Client: The target is a pyridoxamine 5'-phosphate oxidase N-terminal domain-containing protein from Mycobacteriaceae, possibly one domain of it: MGANLPVPTFDEVCAAKYVLLTTYTKDGRAKPAAVWAAPEDGELLVWTETTSWKVRRIRNTPRVSLAICDVRGKVRSGEIEGTARVLDTEGTQRARAAITRKYGLLGWVLVKASVVRRGSSGTIGLAVTA

The starting antibody Fv is: VH: QVQLVESGGGLIQPGGSLRLSCAASGFTFKFYRMSWVRQAPGKGLEWVSVIRTRGKTYYADSVKGRFTISRDNSKNTLYLQMNSLRAEDTAVYYCARVKSRSGAVGYWGQGTLVTVSS VL: QSALTQPPSASGSPGQSVTISCTGTSSDIGGGGSVSWYQQHPGKAPKLMIYEVSKRPSGVPDRFSGSKSGNTASLTVSGLQAEDEADYYCSSYDKKRKRLVFGGGTKLTVL

This is the structural model for those sequences.
């Protein structure tokens, strides 16, 4: 029997440096990914590539799971259930700003470098509520 | 448990001022948009004001210019400064935690009564 | 006048279903505004029963359901129980007024 990790509150997930976001395929297979995420106004904002599989999965199946993880994606908590939506352009700008505020100068550099490399439409925000 | 406890209500004459406070506990206050909603005795609910986590504020037309919403994230406290009070401001004032951008109020305090009367 | 129109009263017998309507405009409910419903017992604060049209918060029984069509949202309470006797308010975001708006409230009586 594996170790039982305590289930976090949504607020604890929001406060964590790294979040494991699990999306689901149509047939229910779990696809976890470590993401940068930042809280704003009761939602957890995630910034990711527009063409990533997690974005496509969320459009089909908005149910997601959240856990706290380390930088490598190793789980440090139990899971909570949430609902995700893909953000429009304004929401994506809000997500980038929130990431920059949470992660400081490194966040700013990574956001700016991604925009230079992919253009502004090459990344997209997600909003997760629990 | 999420708790919101309002204080500062009372009886005041027209033209007077009051400051309401709302002590928040059981959640990470700074992560949430907070609101005031009021209810005149025997009447329905009326939205008053909202403050975002980053501090941007919005007001109902009926109170704009007279009321100021503010927050102190270090004290987990929401405030409503009410100036130039009128009889129509008489109501129970509820502190509210907003659930999402949609404006749904997920949690309500018990309310504090403000009576504006000569 | 409230921005959203609700009937002032509704009633039903224990075990029955009652539907409360909430009618707005194209700037709120009809314009994709998120709809929420609140229950308020006398002397108590309101409690969120439905948000985002049809979602229930944790702890709200599944006999409470919400829907909308056009400019009208509906709250249905099935399997009525005595404790359901309360005032019910709808709300929606109004894009034209740039604020949250409420209905006038419906007093639900359980007969």
């Amino acid at each position: 029997m594996g170790a039982n990790l305590p289930v976090p509150t949504f607020d604890e997930v929001c406060a964590a440096k790294y979040v494991l976001l699990t999306t689901y395929t149509k047939d229910g297979r779990a696809k976890p990914a470590a993401v940068w995420a930042a809280p704003e106004d009761g939602e957890l904002l995630v910034w990711t590539e527009t063409t990533s599989w997690k974005v496509r999965r969320i459009r089909n199946t908005p149910r997601v799971s959240l856990a706290i993880c380390d930088v490598r994606g190793k789980v440090r908590s139990g899971e909570i259930e949430g609902t995700a939506r893909v953000l429009d352009t304004e929401g994506t700008q809000r997500a980038r700003a929130a990431i920059t505020r949470k992660y400081g100068l490194l966040g700013w550099v990574l956001v700016k470098a991604s925009v230079v490399r992919r253009g502004s439409s090459g990344t997209i925000g997600l909003a997760v509520t629990a | 448990q999420v708790q919101l406890v309002e204080s500062g209500g009372g009886l005041i004459q027209p033209g007077g001022s009051l400051r309401l406070s709302c002590a928040a506990s059981g959640f990470t206050f700074k992560f949430y948009r907070m609101s005031w909603v009021r209810q005149a005795p025997g009447k329905g609910l009326e939205w008053v004001s909202v403050i975002r986590t980053r501090g941007k504020t919005y007001y109902a037309d009926s109170v704009k210019g007279r009321f100021t919403i503010s927050r102190d994230n270090s004290k987990n406290t929401l405030y409503l400064q009410m100036n130039s009070l009128r009889a129509e401001d008489t109501a129970v004032y509820y502190c509210a935690r907003v659930k999402s951008r949609s404006g749904a109020v997920g949690y309500w305090g018990q309310g504090t009564l403000v009576t504006v009367s000569s | 006048q409230s921005a959203l129109t609700q009937p002032p009263s509704a009633s039903g017998s224990p075990g029955q279903s009652v539907t409360i309507s909430c009618t707005g405009t194209s700037s709120d409910i009809g314009g994709g505004g998120s709809v929420s419903w609140y229950q308020q017992h006398p002397g108590k604060a309101p409690k969120l029963m439905i948000y985002e049209v049809s979602k229930r918060p944790s702890g709200v029984p599944d006999r409470f359901s919400g829907s909308k069509s056009g400019n009208t949202a509906s709250l249905t309470v099935s399997g009525l129980q005595a404790e359901d006797e309360a005032d019910y308010y709808c709300s929606s975001y109004d894009k034209k007024r740039k604020r949250l708006v409420f209905g006038g409230g419906t007093k639900l009586t359980v007969l």

Where do they meet?

Consultant: Numbering sequentially along each chain, VH T28, F31 and Y32 in CDR-H1 gather around the target's helical D11. VH R33, R52 and T53 engage D41 in a target loop. The structures are computed, and every verdict on binding is a prediction from a modeled interface, not a measurement. Each variant builds on, and is compared with, the incumbent, the best design so far.

Client: Is VH K99->R a gain or a loss for binding?

Consultant: Seemingly neither; the prediction is a wash. This CDR-H3 lysine only grazes target G42 and A130, and arginine adds just a glancing contact with D41. Exchanging positive side chains at the fringe probably changes little. K99 stays.

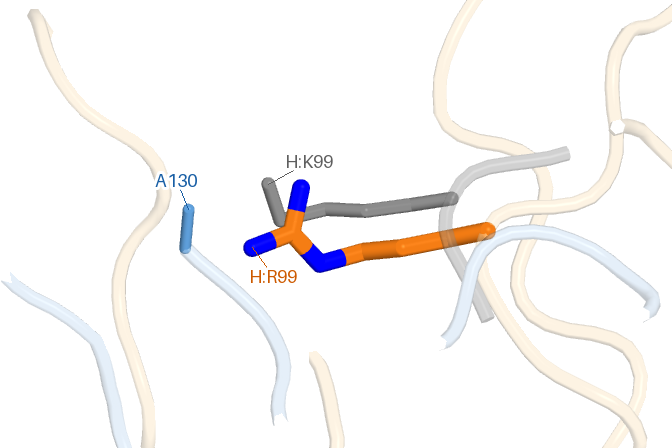
VH K99->R near target A130, with the old side chain gray, the new one orange and target residues blue. These views use one predicted model apiece and draw its polar contacts as dashes; the text follows the consensus of the predictions, so the two can differ.

Client: Does VH F31->L with VH R54->N improve on the incumbent?

Consultant: No, predicted binding declines sharply. VH F31 rests against target D11, C14, A15 and P39, while VH R54 in CDR-H2 lies against the like-charged target R101. The variant has no reliable modeled placement, so its contacts are unknown. Losing the aromatic ring may outweigh any relief from repulsion, but the swaps cannot be judged separately. Both are dropped.

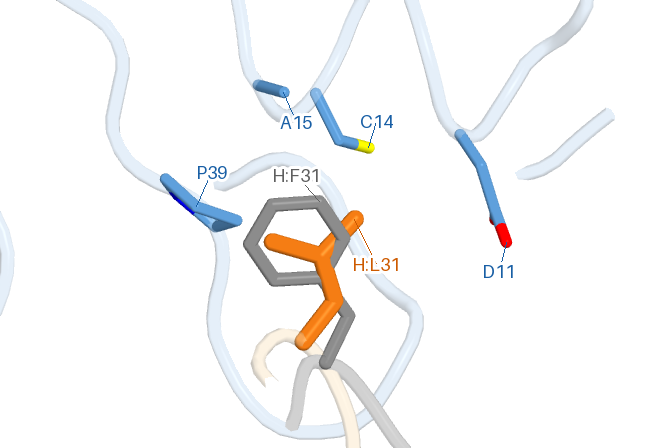
VH F31->L with target D11, C14, A15 and P39.

Client: Does VH R101->H retain, exceed or fall short of the incumbent's binding?

Consultant: It is predicted to exceed it. The CDR-H3 arginine sits near two other positive residues, target R85 and R94. Histidine, mostly neutral, instead lies against R85 and hydrogen-bonds to it. Trading repulsion for a polar contact plausibly explains the gain, and this becomes the incumbent.

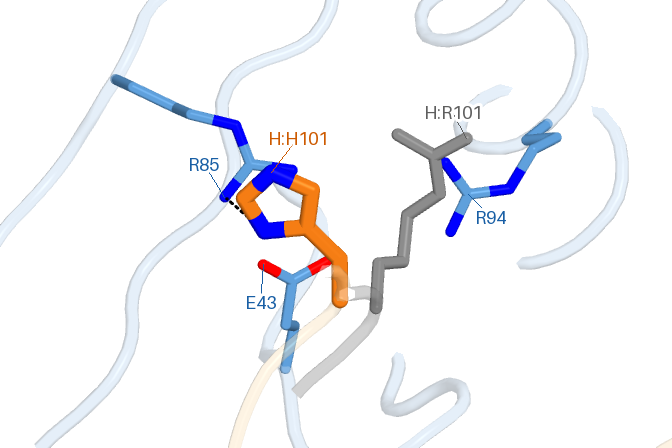
VH R101->H with target E43, R85 and R94.

Client: Is VH Y32->W with VH R54->D a gain or a loss?

Consultant: A predicted loss. Tryptophan keeps tyrosine's hydrogen bond to target D11 and its contact with G42, but no longer nestles against D11. Aspartate escapes the repulsion from target R101, yet loses that contact and sits near the negative target E40. Either swap could be responsible, and neither is kept.

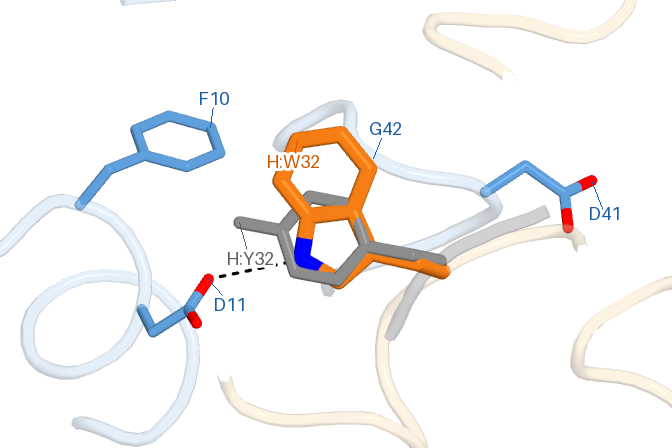
VH Y32->W with target F10, D11, D41 and G42.

Client: Does binding improve with VH F31->D and VH Y32->F?

Consultant: No, it is expected to fall steeply, and no trustworthy pose emerges. Aspartate would put a negative charge where a ring covers target D11 and its largely nonpolar neighbors. Phenylalanine lacks the hydroxyl through which VH Y32 bonds to D11. Both are plausible costs, and the incumbent stands.

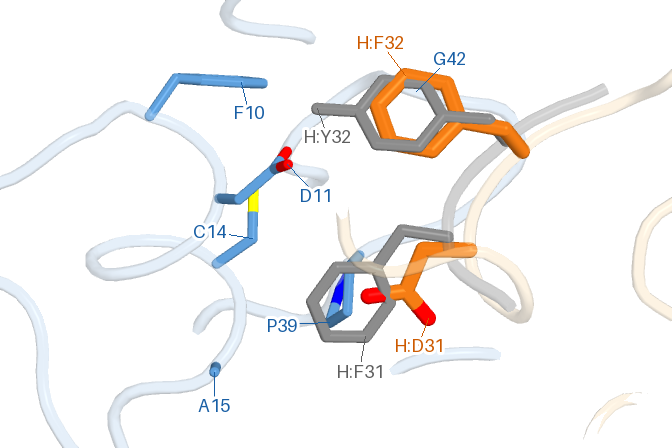
VH F31->D and Y32->F with target F10, D11, C14, A15, P39 and G42.

Client: Does VH F31->Y match, exceed or fall short of the incumbent?

Consultant: It exceeds it in predicted binding and is carried forward. Tyrosine still covers target D11, C14 and P39 and keeps the backbone-to-backbone hydrogen bonds with D41 and G42. It loses the contact with A15 and shows no new bond, so the contacts do not explain the gain.

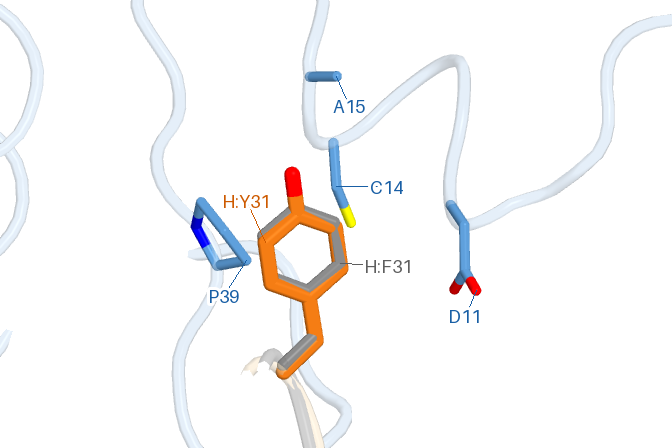
VH F31->Y with target D11, C14, A15 and P39.

Client: Would you call VH Y31->K with VH Y32->K a gain or a loss?

Consultant: A large predicted loss. The tyrosines together cover target D11, C14, P39 and G42, whereas the lysine variant cannot be placed with confidence. Positive charge might seem suited to an acidic site, but flexible lysines probably cannot replace the rings' broad surfaces. Both tyrosines stay.

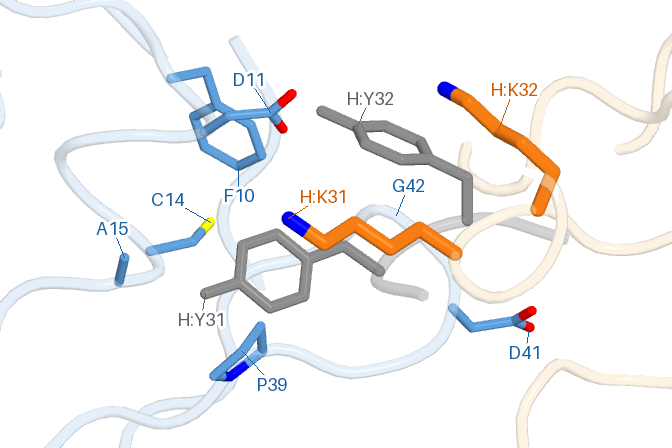
VH Y31->K and Y32->K with target F10, D11, C14, A15, P39, D41 and G42.

Client: Does VH Y31->R alone improve binding?

Consultant: No, modeled binding drops heavily, again without a dependable pose, so the swap is discarded. Here a change at VH 31 is enough by itself. I infer that the patch around target C14 and P39 suits an aromatic ring better than a long, charged side chain, even with D11 nearby.

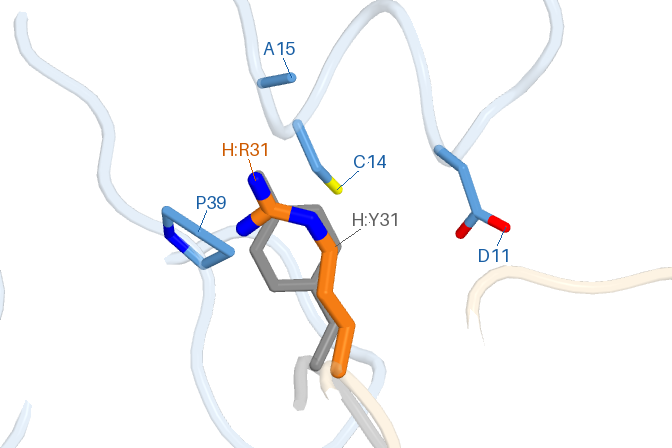
VH Y31->R with target D11, C14, A15 and P39.

Client: Does VH K99->T retain the incumbent's binding, exceed it or fall short?

Consultant: It is predicted to retain it. Lysine now only brushes target A130, and threonine only brushes G42. With arginine also making little difference, neither length nor charge seems important here. The incumbent keeps K99.

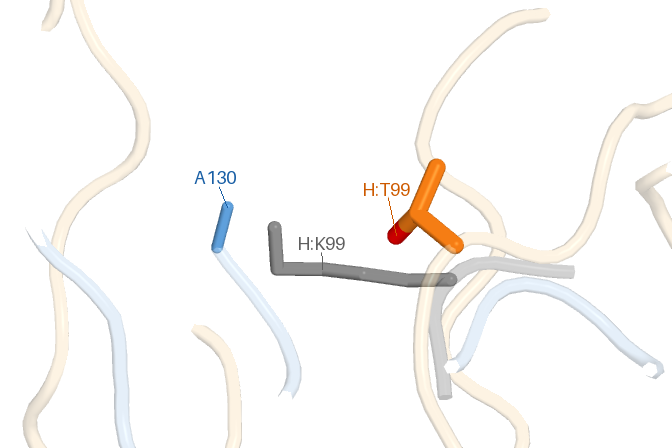
VH K99->T with target A130.

Client: Is VH R33->M with VH T53->S a gain or a loss?

Consultant: A large predicted gain, making this the incumbent. VH R33 forms a salt bridge with target D41 in the starting design, but by this stage merely leans on it, as methionine also does. Serine keeps threonine's hydrogen bonds to D41, gives up its packing and adds a bond to D41's backbone.

Elsewhere, VH S100 now touches target D41 and also bonds to its backbone. Against that, VH H101 loses a hydrogen bond to target E43, and VL K95 comes near the like-charged target R85. The smaller side chains may let the target loop settle into a better hydrogen-bond network, though neither swap can take the credit alone.

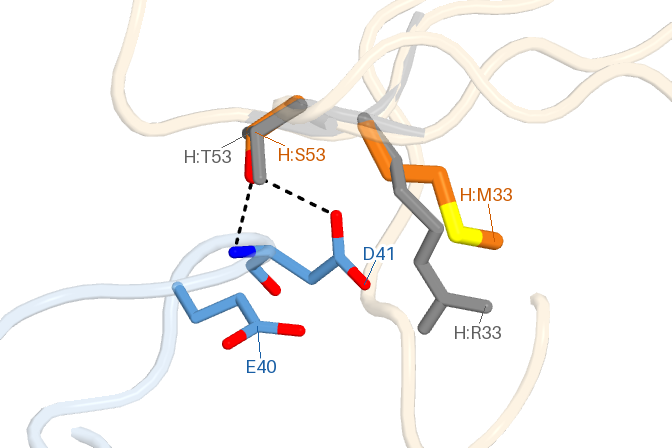
VH T53->S and R33->M with target E40 and D41.

Client: Does VH S53->R with VH S100->A bind better than the incumbent?

Consultant: No, computed binding is far weaker. Arginine gains a salt bridge with target E40 and a bond to P39's backbone, but approaches the positive target R101. Of serine's bonds to target D41, only the one from the binder's backbone survives. Alanine still touches D41 but loses its hydrogen bond, and VL K95 nears target R94, another like charge. The salt bridge apparently cannot cover these costs, and both serines stay.

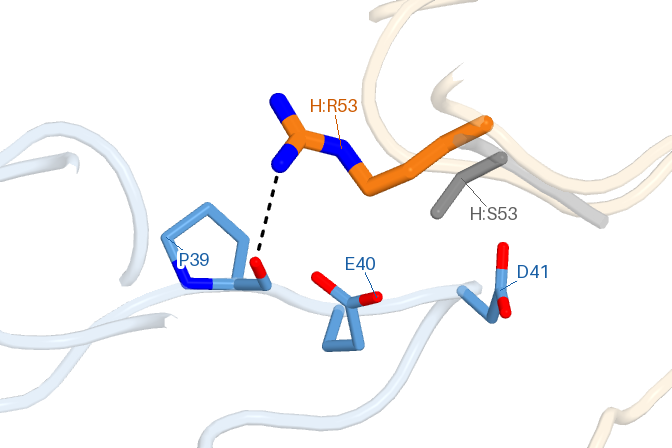
VH S53->R with target P39, E40 and D41.

Client: Does VH S53->R by itself hold level, exceed or fall short?

Consultant: It falls far short in the prediction and is dropped. No convincing pose remains to compare with serine's bonds to target D41. Arginine is therefore unfavorable even with VH S100 intact, probably because it is too bulky for that network.

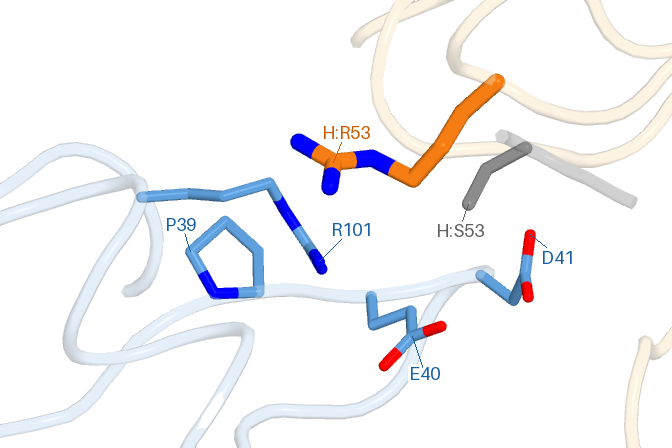
VH S53->R with target P39, E40, D41 and R101.

Client: Is the reversal VH Y31->F a gain or a loss?

Consultant: Seemingly neither; predicted binding is about level. Phenylalanine regains target A15 and keeps the other contacts. Tyrosine's earlier advantage may thus depend on the surrounding design, and its hydroxyl looks dispensable here. The incumbent keeps Y31.

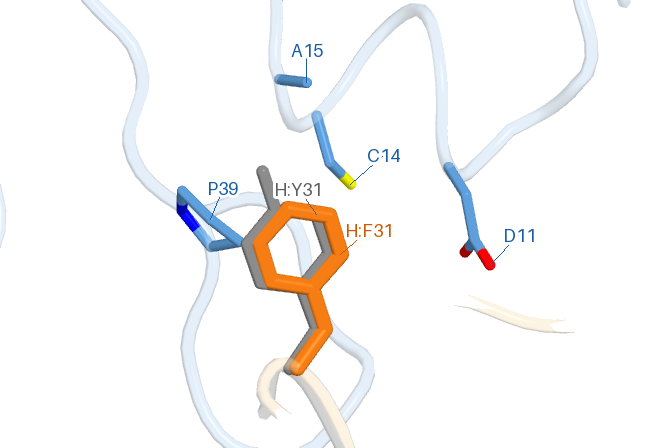
VH Y31->F with target D11, C14, A15 and P39.

Client: Does VH Y31->H improve binding?

Consultant: No, predicted binding declines. Histidine preserves the backbone bonds with target D41 and G42 and still rests on P39, but loses tyrosine's packing against D11 and C14. Its smaller, more polar ring probably covers too little of the patch. Tyrosine stays.

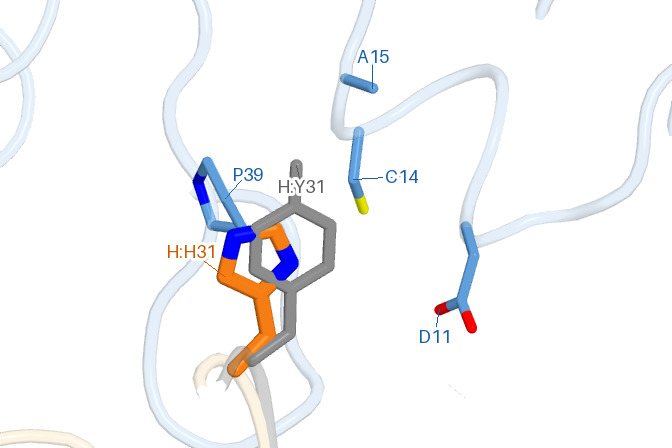
VH Y31->H with target D11, C14, A15 and P39.

Client: Which design comes out best overall?

Consultant: The one carrying VH F31->Y, R33->M, T53->S and R101->H, with VL unchanged. Its interface is confidently modeled, and its predicted binding is far better than the starting design's: VH: QVQLVESGGGLIQPGGSLRLSCAASGFTFKYYMMSWVRQAPGKGLEWVSVIRSRGKTYYADSVKGRFTISRDNSKNTLYLQMNSLRAEDTAVYYCARVKSHSGAVGYWGQGTLVTVSS VL: QSALTQPPSASGSPGQSVTISCTGTSSDIGGGGSVSWYQQHPGKAPKLMIYEVSKRPSGVPDRFSGSKSGNTASLTVSGLQAEDEADYYCSSYDKKRKRLVFGGGTKLTVL

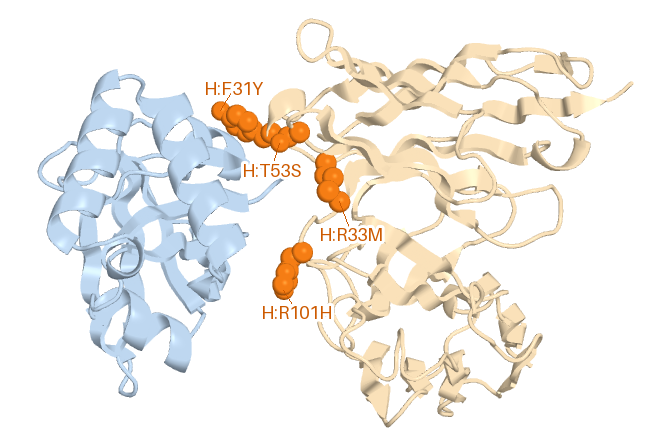
The whole final complex, with the target pale blue, the binder pale orange and side chains that differ from the start as orange spheres.

Client: What does this target want from a binder?

Consultant: The predictions favor two anchors. One is tyrosine or phenylalanine at VH 31, covering target D11, C14 and P39, with VH T28 and Y32 hydrogen-bonding to D11. The other surrounds target D41: small hydroxyl-bearing serines at VH 53 and 100, methionine at VH 33, and VH R52 forming salt bridges with E40 and D41. VH M33 is supported only together with S53, and VH T28 and R52 only by their contacts.

Near target R85 and R94, the predictions prefer histidine to arginine at VH 101, while VH 99 appears tolerant. They argue against charged or smaller side chains at VH 31 and arginine at VH 53. Acidic as the site's center is, added positive charge appears no substitute for aromatic coverage and well-placed hydrogen bonds.